Scientist: A phenylalanine in a loop, with a glutamate right beside it, marks this site on a bacterial SinR family protein. The binder is an antibody Fv.

The target sequence, possibly a single domain, is: MRVYSVNYDLNRPGQNYAGLISELENSPNWWHFLKSSWLIATFETPEQLWDRISPHIDKSDTVLIIEVVNRSAGWMSQEAWDWINVNVRRAA

The starting design is: VH: QVQLQQSGSELVRPGASVKLSCKASGYTSTHFILHWVKQRPGQGLEWIGTIYSHSGAGYYDEKFKNKATLTVDTSSSTAFMQLSSLTSEDSAVYFCTRLYYDREYKIRRLYWGQGTLVTVSA VL: QAVVTQESALTTSPGETVTLTCRSSTGAITKFNIVNWVQEKPDHFFTGLIGDTSKRVPGVPARFSGSLIGHKAALTITGAQTEDESVYFCALLYMGAIVFGGGTKLTVL

Predicted complex (target, then binder):
Amino acid sequence: MRVYSVNYDLNRPGQNYAGLISELENSPNWWHFLKSSWLIATFETPEQLWDRISPHIDKSDTVLIIEVVNRSAGWMSQEAWDWINVNVRRAA
Amino acid sequence: QVQLQQSGSELVRPGASVKLSCKASGYTSTHFILHWVKQRPGQGLEWIGTIYSHSGAGYYDEKFKNKATLTVDTSSSTAFMQLSSLTSEDSAVYFCTRLYYDREYKIRRLYWGQGTLVTVSA
Amino acid sequence: QAVVTQESALTTSPGETVTLTCRSSTGAITKFNIVNWVQEKPDHFFTGLIGDTSKRVPGVPARFSGSLIGHKAALTITGAQTEDESVYFCALLYMGAIVFGGGTKLTVL
């Protein structure tokens, strides 16, 4: 099981990004802490995850999928930190 | 609503193979992650494996990796499980189930197919 | 190997409150684990009761609730009824698999 941060800048306000949201929510586990960033837990490779979300994105958008481990800092709700601590593998 | 419709009961002979189906429909049926589960009479539930519809990749419990083969037909939103070299121990009810986030009620829950009875009879 | 453990059997009476528990060998169960409680109806029919560890599935009677007790998930039936006599399974989503408990046979006498 890997955890990815999925990060995006979507350049068409009001456009139909419902498909992107639906595909991210169709993951085995996920958490959406930030407006433009998701944590996705899945057995998929970054390429497989990309293949199911990219139909909902166009060339004006910017998207990054990057595998993460729990070596983190920031200012977030306790709920967000608790999800990370339960679901994201600590850095070795 | 997410719905899982399974194929009908099977009566098969030892040594044969059977192919069960599970048709996914509802809000996000084009891409789905589906689990297969076995229940023998008086027994608990056993996870067999999981199929990812978009890639066709299957992941199996060690006990079932030489028994079950998971496939998918994305055009029909239908997942399949083939059970090979059937024995009496394969006589069970087989379920497909899917974890799905219902945005209306904000709940991640398992949705269950109705089950398919497989009877292996000499 | 992840193991989920439940009481094998519990007995209660109509009107009593009963709590079934679910423990994981992988660590404490928290509100961020995905735990489902399912009921086995006659003829191998499964119906969901609780999703996301604590959220009642729409249409499930209000007497059913999911919670955390210490490091365990719990299913509580407040005011048990005779039709609640059945087998209840805890299902933990772990590492992309479903890890089922052995089921708790609830008897209502």
């Amino acid at each position: 099981m890997r955890v990815y941060s999925v990060n995006y800048d979507l350049n068409r306000p009001g456009q139909n990004y419902a498909g992107l949201i639906s595909e991210l929510e169709n993951s085995p586990n996920w958490w959406h802490f930030l407006k433009s960033s998701w944590l996705i837990a899945t057995f998929e490779t970054p390429e497989q995850l990309w293949d199911r979300i990219s139909p909902h994105i166009d060339k004006s958008d910017t998207v990054l999928i990057i595998e993460v481990v729990n070596r983190s800092a920031g200012w977030m709700s306790q709920e967000a930190w608790d999800w990370i601590n339960v679901n994201v593998r600590r850095a070795a | 609503q997410v719905q899982l419709q399974q194929s009908g009961s099977e009566l098969v002979r030892p040594g044969a193979s059977v192919k069960l189906s599970c048709k996914a429909s509802g809000y996000t049926s084009t891409h789905f992650i589906l689990h297969w589960v076995k229940q023998r009479p008086g027994q608990g539930l056993e996870w067999i494996g999981t199929i990812y519809s978009h890639s066709g990749a299957g992941y199996y419990d060690e006990k079932f990796k030489n028994k079950a083969t998971l496939t998918v037909d994305t055009s029909s939103s239908t997942a399949f499980m083939q059970l090979s070299s059937l024995t009496s121990e394969d006589s069970a009810v087989y379920f497909c189930t899917r974890l799905y986030y219902d945005r209306e009620y904000k709940i991640r829950r398992l949705y269950w197919g109705q089950g398919t009875l497989v009877t292996v009879s000499a | 190997q992840a193991v989920v453990t439940q009481e094998s059997a519990l007995t209660t009476s109509p009107g009593e409150t009963v709590t079934l528990t679910c423990r994981s060998s992988t660590g404490a169960i928290t509100k961020f684990n995905i735990v489902n409680w399912v009921q086995e109806k006659p003829d191998h029919f499964f119906t969901g009761l609780i999703g996301d560890t604590s959220k009642r599935v729409p249409g499930v009677p209000a007497r059913f609730s999911g919670s955390l007790i210490g490091h365990k998930a719990a299913l509580t039936i407040t005011g048990a009824q005779t039709e609640d006599e059945s087998v209840y399974f805890c299902a933990l989503l772990y590492m992309g698999a479903i890890v089922f408990g052995g089921g708790t046979k609830l008897t209502v006498l």

Colleague: Every structure and binding verdict here is computed rather than measured. Numbering runs sequentially along each chain. Antibody residues are called heavy or light, and all others belong to the target.

Scientist: Could light T30V with light I34M weaken the interaction?

Colleague: Unlikely; predicted binding stays similar, so the baseline stands. In CDR-L1, the threonine only grazes V86 and the valine finds no steady partner. Methionine rests against N29 just as isoleucine does.

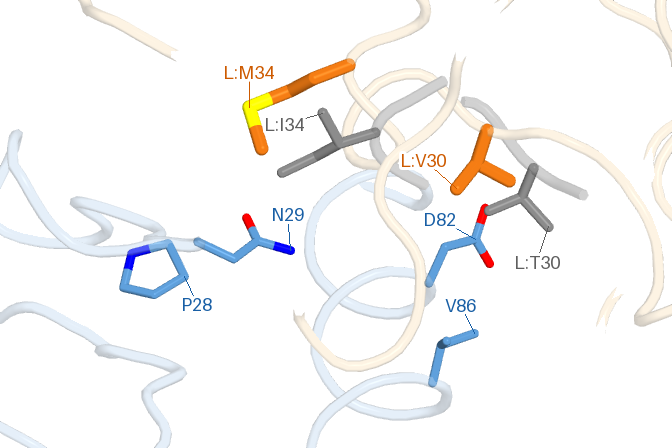
Light I34M and T30V near target N29 and V86, with old side chains gray, new ones orange and target residues blue. Throughout, dashed lines are the polar contacts of just the one model drawn; the description keeps to bonds found in a majority of the models.

Scientist: How would you classify light F32K with light G96M: enhancing, neutral or detrimental?

Colleague: Strongly detrimental in the prediction, with no reliable placement of the antibody. Light F32 lies against W31, E79, D82 and W83, and lysine may suit the tryptophans poorly despite the nearby acids. Light G96, in CDR-L3, skims M1 and F43, so the methionine could also be responsible.

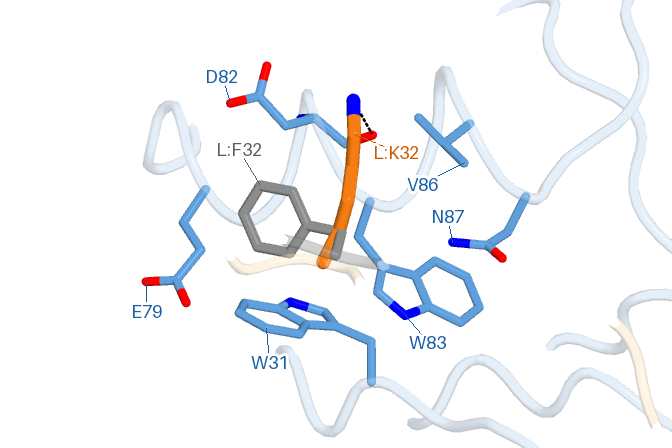
Light F32K near target W31, E79, D82 and W83.

Scientist: Would a candidate with heavy G58A and light F32I bind less well than the baseline?

Colleague: No, it is predicted to bind better and becomes the baseline. Isoleucine gives up W31, keeps E79, D82 and W83, and adds V86. A branched hydrocarbon plausibly suits that helical surface. Heavy 58 has no steady contact either way, though an indirect effect is possible.

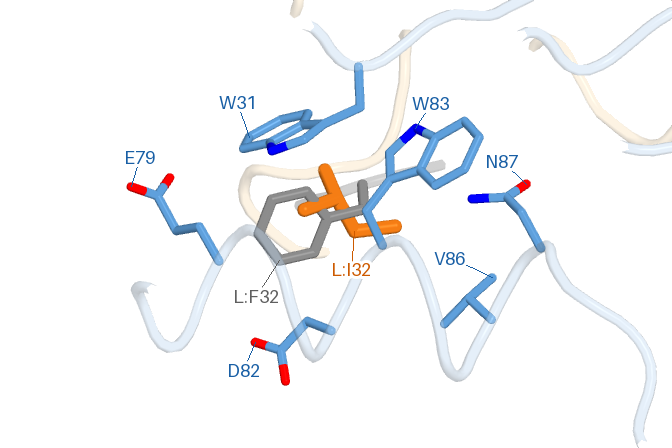
Light F32I near target W31, W83 and V86.

Scientist: Could heavy Y52K with heavy Y101L weaken binding?

Colleague: Yes, likely by a lot, and no dependable complex emerges. Heavy Y52 in CDR-H2 covers P28, F43 and E44, while heavy Y101 in CDR-H3 meets E25 and W30. Removing both rings may strip too much packing from two separate patches.

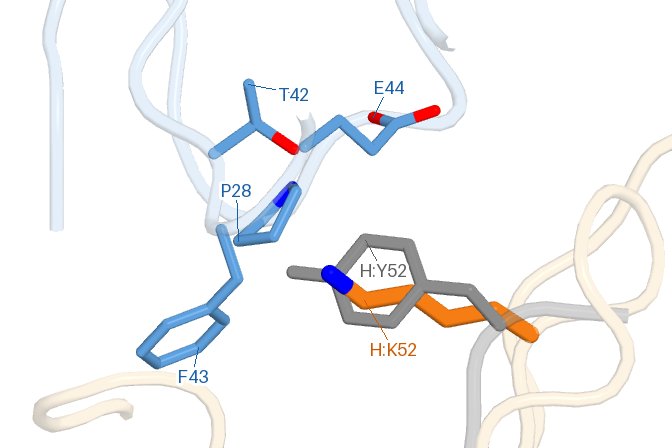
Heavy Y52K near target P28, F43 and E44.

Scientist: Where do heavy S55N and light I32T fall?

Colleague: On the detrimental side, as modelled. Asparagine meets Q48 just as serine does. Threonine keeps E79, D82 and W83 but loses V86, perhaps because it is smaller and more polar. Heavy Y52 also slips off F43.

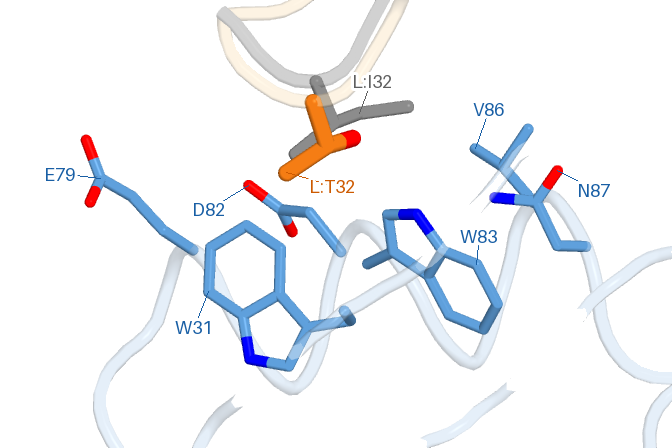
Light I32T near target D82, W83 and V86.

Scientist: Would heavy H31Y with light G96V bind less well?

Colleague: Yes, far less well in the prediction, which cannot settle on an arrangement. Heavy H31 in CDR-H1 hydrogen-bonds to E23 and leans on R52. Tyrosine may be too long to keep that bond, or valine may crowd M1 and F43.

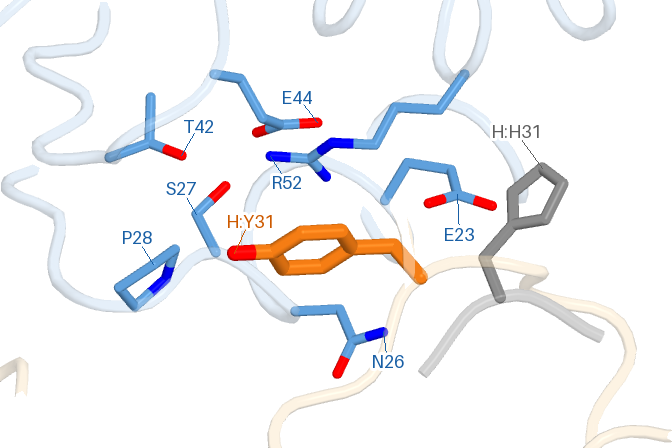
Heavy H31Y near target E23, N26 and R52.

Scientist: Could heavy Y101T and heavy R103I loosen the interaction?

Colleague: Yes, they likely do. Threonine hydrogen-bonds to the E25 backbone but leaves W30 uncovered. Isoleucine gives up the arginine's salt bridge to E25 and only brushes S22. Heavy K106 picks up a bridge to E25, apparently without making good the losses.

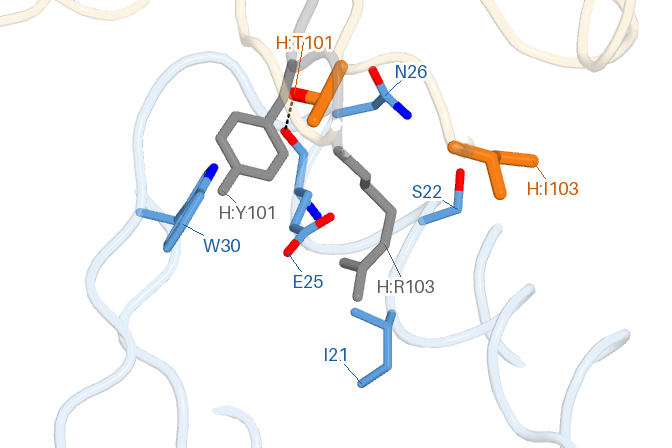
Heavy Y101T and R103I near target S22, E25 and W30.

Scientist: Are heavy Y59L and heavy Y101R enhancing, neutral or detrimental?

Colleague: Detrimental, by prediction. Leucine still touches F43 but has no hydroxyl to bond with its backbone. Arginine adds a salt bridge to E25 while losing W30. Extra charge pairing seems not to repay what the tyrosines supply.

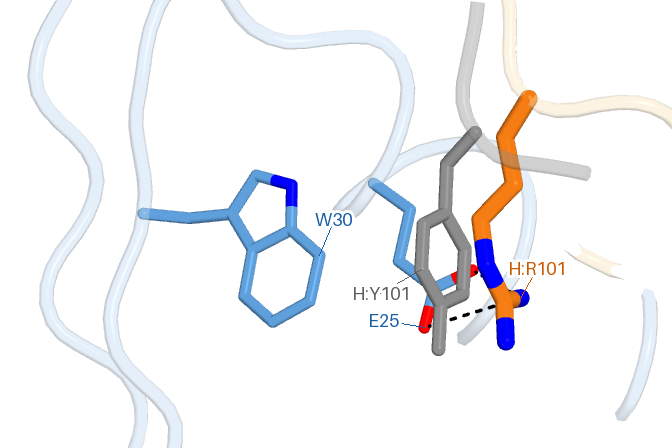
Heavy Y101R near target E25 and W30.

Scientist: Would heavy Y59W with heavy R103I fall short of the baseline?

Colleague: Yes, predicted binding is much weaker. Tryptophan keeps F43 but drops the backbone bond, and isoleucine settles against S22 without the E25 bridge. Heavy Y52 leaves P28 and F43, and heavy H31 stops packing against E23, suggesting a wider disturbance.

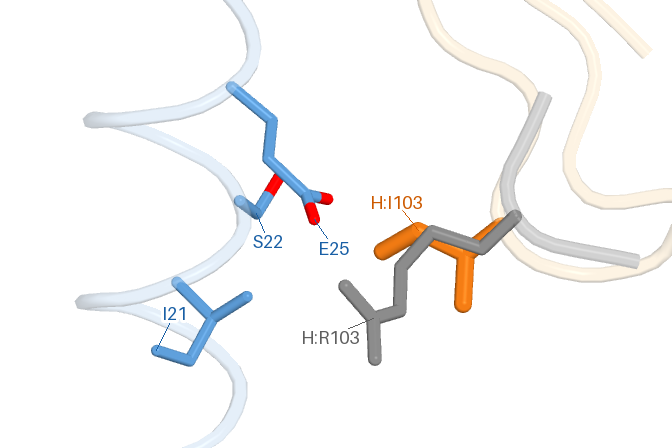
Heavy R103I near target I21, S22 and E25.

Scientist: Could heavy Y101E with light G96N weaken the interaction?

Colleague: Yes, the expected loss is large, with no trustworthy docking. Glutamate replaces the ring against W30 and may repel E25. The asparagine, introduced where glycine skims M1 and F43, could share the blame.

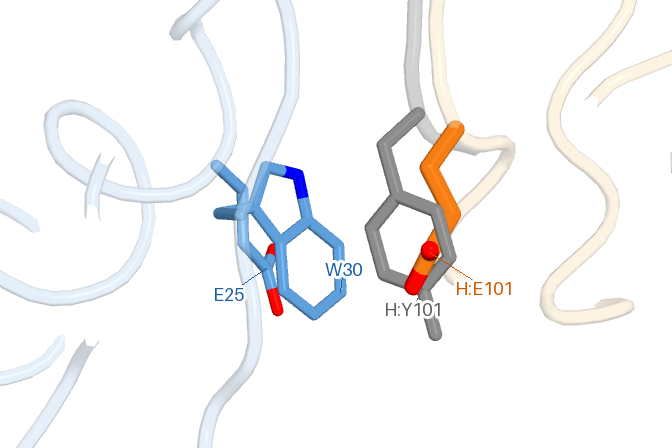
Heavy Y101E near target E25 and W30.

Scientist: How do heavy I33F and heavy Y52E classify?

Colleague: Enhancing in the prediction, and this candidate becomes the baseline. In CDR-H1, isoleucine reaches just S27 and P28, whereas phenylalanine spans N26, P28, F43, E44 and R52. The glutamate keeps F43 but sits near the like charge of E44. Heavy T50 and heavy A57 also close in on F43, though heavy Y59 loses its backbone bond. The new ring may take over the tyrosine's packing role, but the mutations aren't separated.

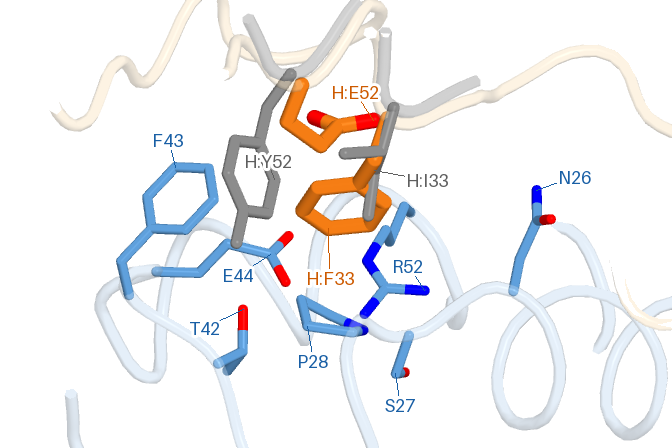
Heavy I33F and Y52E near target P28, F43, E44 and R52.

Scientist: Would heavy A57F with heavy R108I bind less well?

Colleague: Yes, as modelled. Phenylalanine touches F43, as alanine already does, and isoleucine loses the arginine's hydrogen bond to N29. The antibody shifts, pulling heavy H31 off E23. The added bulk may be forcing that movement.

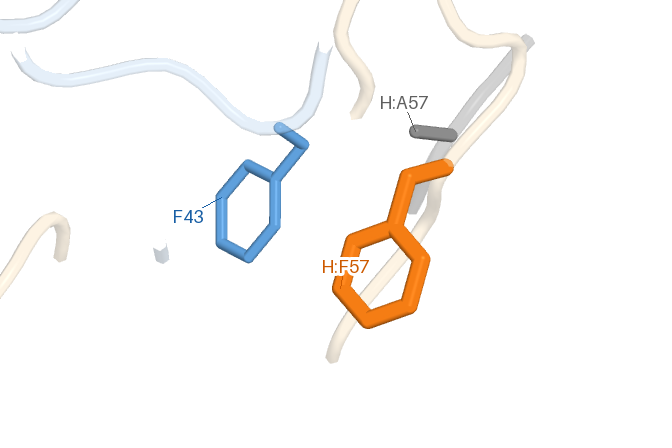
Heavy A57F beside target F43, with the old binder laid onto the new pose.

Scientist: Could heavy R103T and light I32P weaken binding?

Colleague: Yes, they likely weaken it. Threonine hardly reaches E25, so that salt bridge goes. Proline keeps D82, W83 and V86 but loses E79, as light K31 loses its own bridge to E79. Two acids thus give up charged partners, a plausible cost.

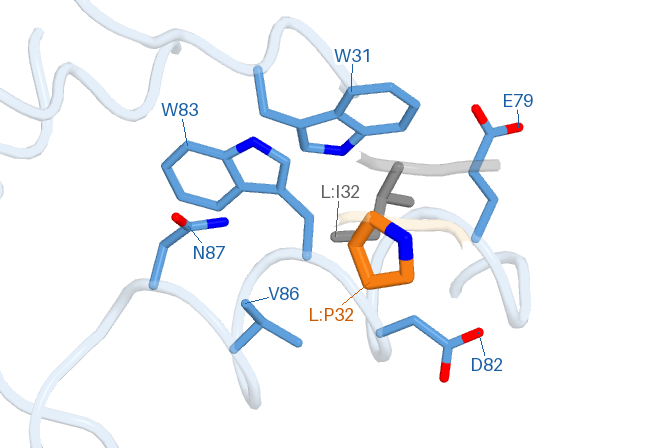
Light I32P near target E79, D82, W83 and V86.

Scientist: What class do heavy H31Y and heavy H54Y belong in?

Colleague: Detrimental, the prediction says. Heavy Y31 keeps the backbone bond to N26 but trades E23, hydrogen bond included, for packing against E44. Heavy Y54 meets D51 and R52 as histidine does. Heavy F33 loses N26, E44 and R52, so the larger rings may be displacing it.

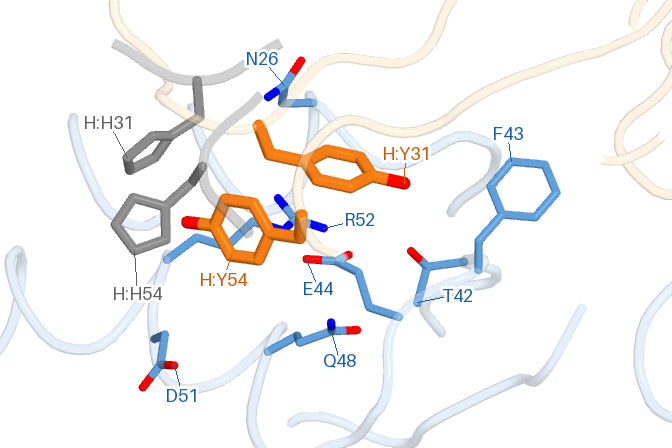
Heavy H31Y and H54Y near target N26, E44, D51 and R52.

Scientist: Would heavy Y100K with light M95N bind less well than the baseline?

Colleague: No, it is expected to bind better and takes over as baseline. The tyrosine only grazes N26 and the lysine has no steady partner, while asparagine touches M1 as methionine does. Those contacts don't explain the gain. It may be indirect, since heavy H54 now bonds to the D51 backbone and heavy Y59 reaches M1.

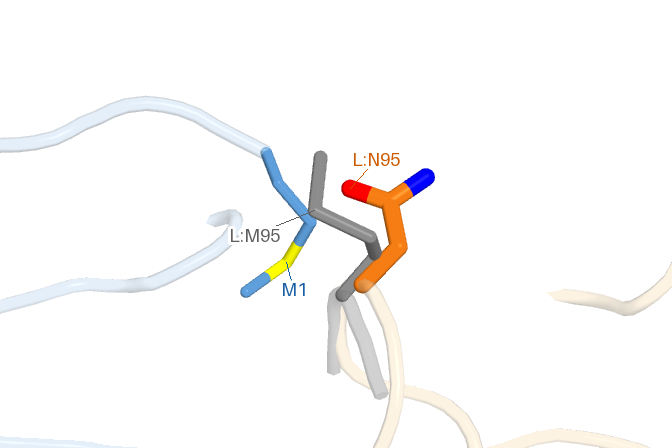
Light M95N beside target M1.

Scientist: Could heavy R108I with light G96L weaken the interaction?

Colleague: Unlikely; predicted binding is similar, and the baseline stays. Leucine makes fuller contact than glycine, reaching M1, A41, T42 and F43, so a side chain can fit there. Isoleucine loses the N29 bond and most contact with W30, while both contacts gained in the previous candidate disappear. The gains and losses may cancel.

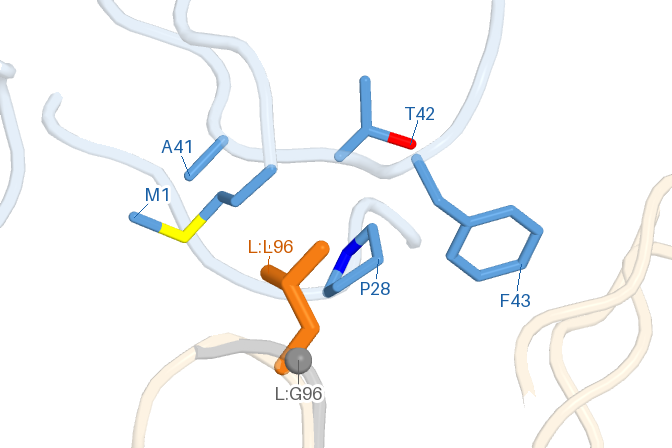
Light G96L near target M1, A41, T42 and F43.

Scientist: Are heavy F33W and heavy E52Y enhancing, neutral or detrimental?

Colleague: Detrimental, as computed. Tryptophan keeps P28, F43 and E44 but loses N26, S27 and R52. Tyrosine removes the like-charge pairing, yet leaves F43 to bond with E23 and lie against R52, and heavy H54 loses D51 and R52. Two large rings may compete for the same space.

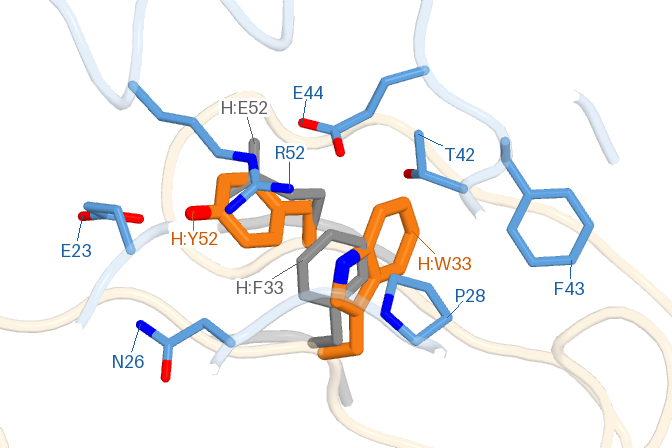
Heavy F33W and E52Y near target E23, P28, F43 and R52.

Scientist: Which design comes out best overall?

Colleague: The one carrying heavy I33F, Y52E, G58A and Y100K with light F32I and M95N. It is predicted to bind far better than the start, with moderate confidence in its interface.

Its sequence is: VH: QVQLQQSGSELVRPGASVKLSCKASGYTSTHFFLHWVKQRPGQGLEWIGTIESHSGAAYYDEKFKNKATLTVDTSSSTAFMQLSSLTSEDSAVYFCTRLKYDREYKIRRLYWGQGTLVTVSA VL: QAVVTQESALTTSPGETVTLTCRSSTGAITKINIVNWVQEKPDHFFTGLIGDTSKRVPGVPARFSGSLIGHKAALTITGAQTEDESVYFCALLYNGAIVFGGGTKLTVL

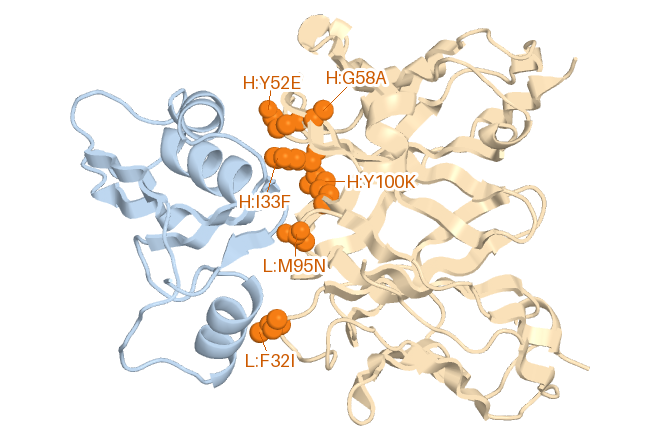
The whole final complex, with the target pale blue, the binder pale orange and side chains that differ from the start as orange spheres.

Scientist: So what does this target want from a binder?

Colleague: The predictions favor phenylalanine at heavy 33 across P28 and F43, paired with glutamate at heavy 52, with small heavy A57 and aromatic heavy Y59 also around F43. They favor histidines at heavy 31 and 54 for hydrogen bonds to E23 and the D51 backbone. In CDR-H3, they prefer tyrosine at heavy 101 against W30 and arginine at heavy 103 opposite E25, while heavy R108 looks more negotiable. Light 32 does best as a branched hydrophobe against W83 and V86.

Because the mutations come in pairs, individual roles remain inferences. Still, the predictions argue against adding further large rings around heavy F33, replacing heavy Y101, giving up the heavy R103 salt bridge, or making light 32 polar.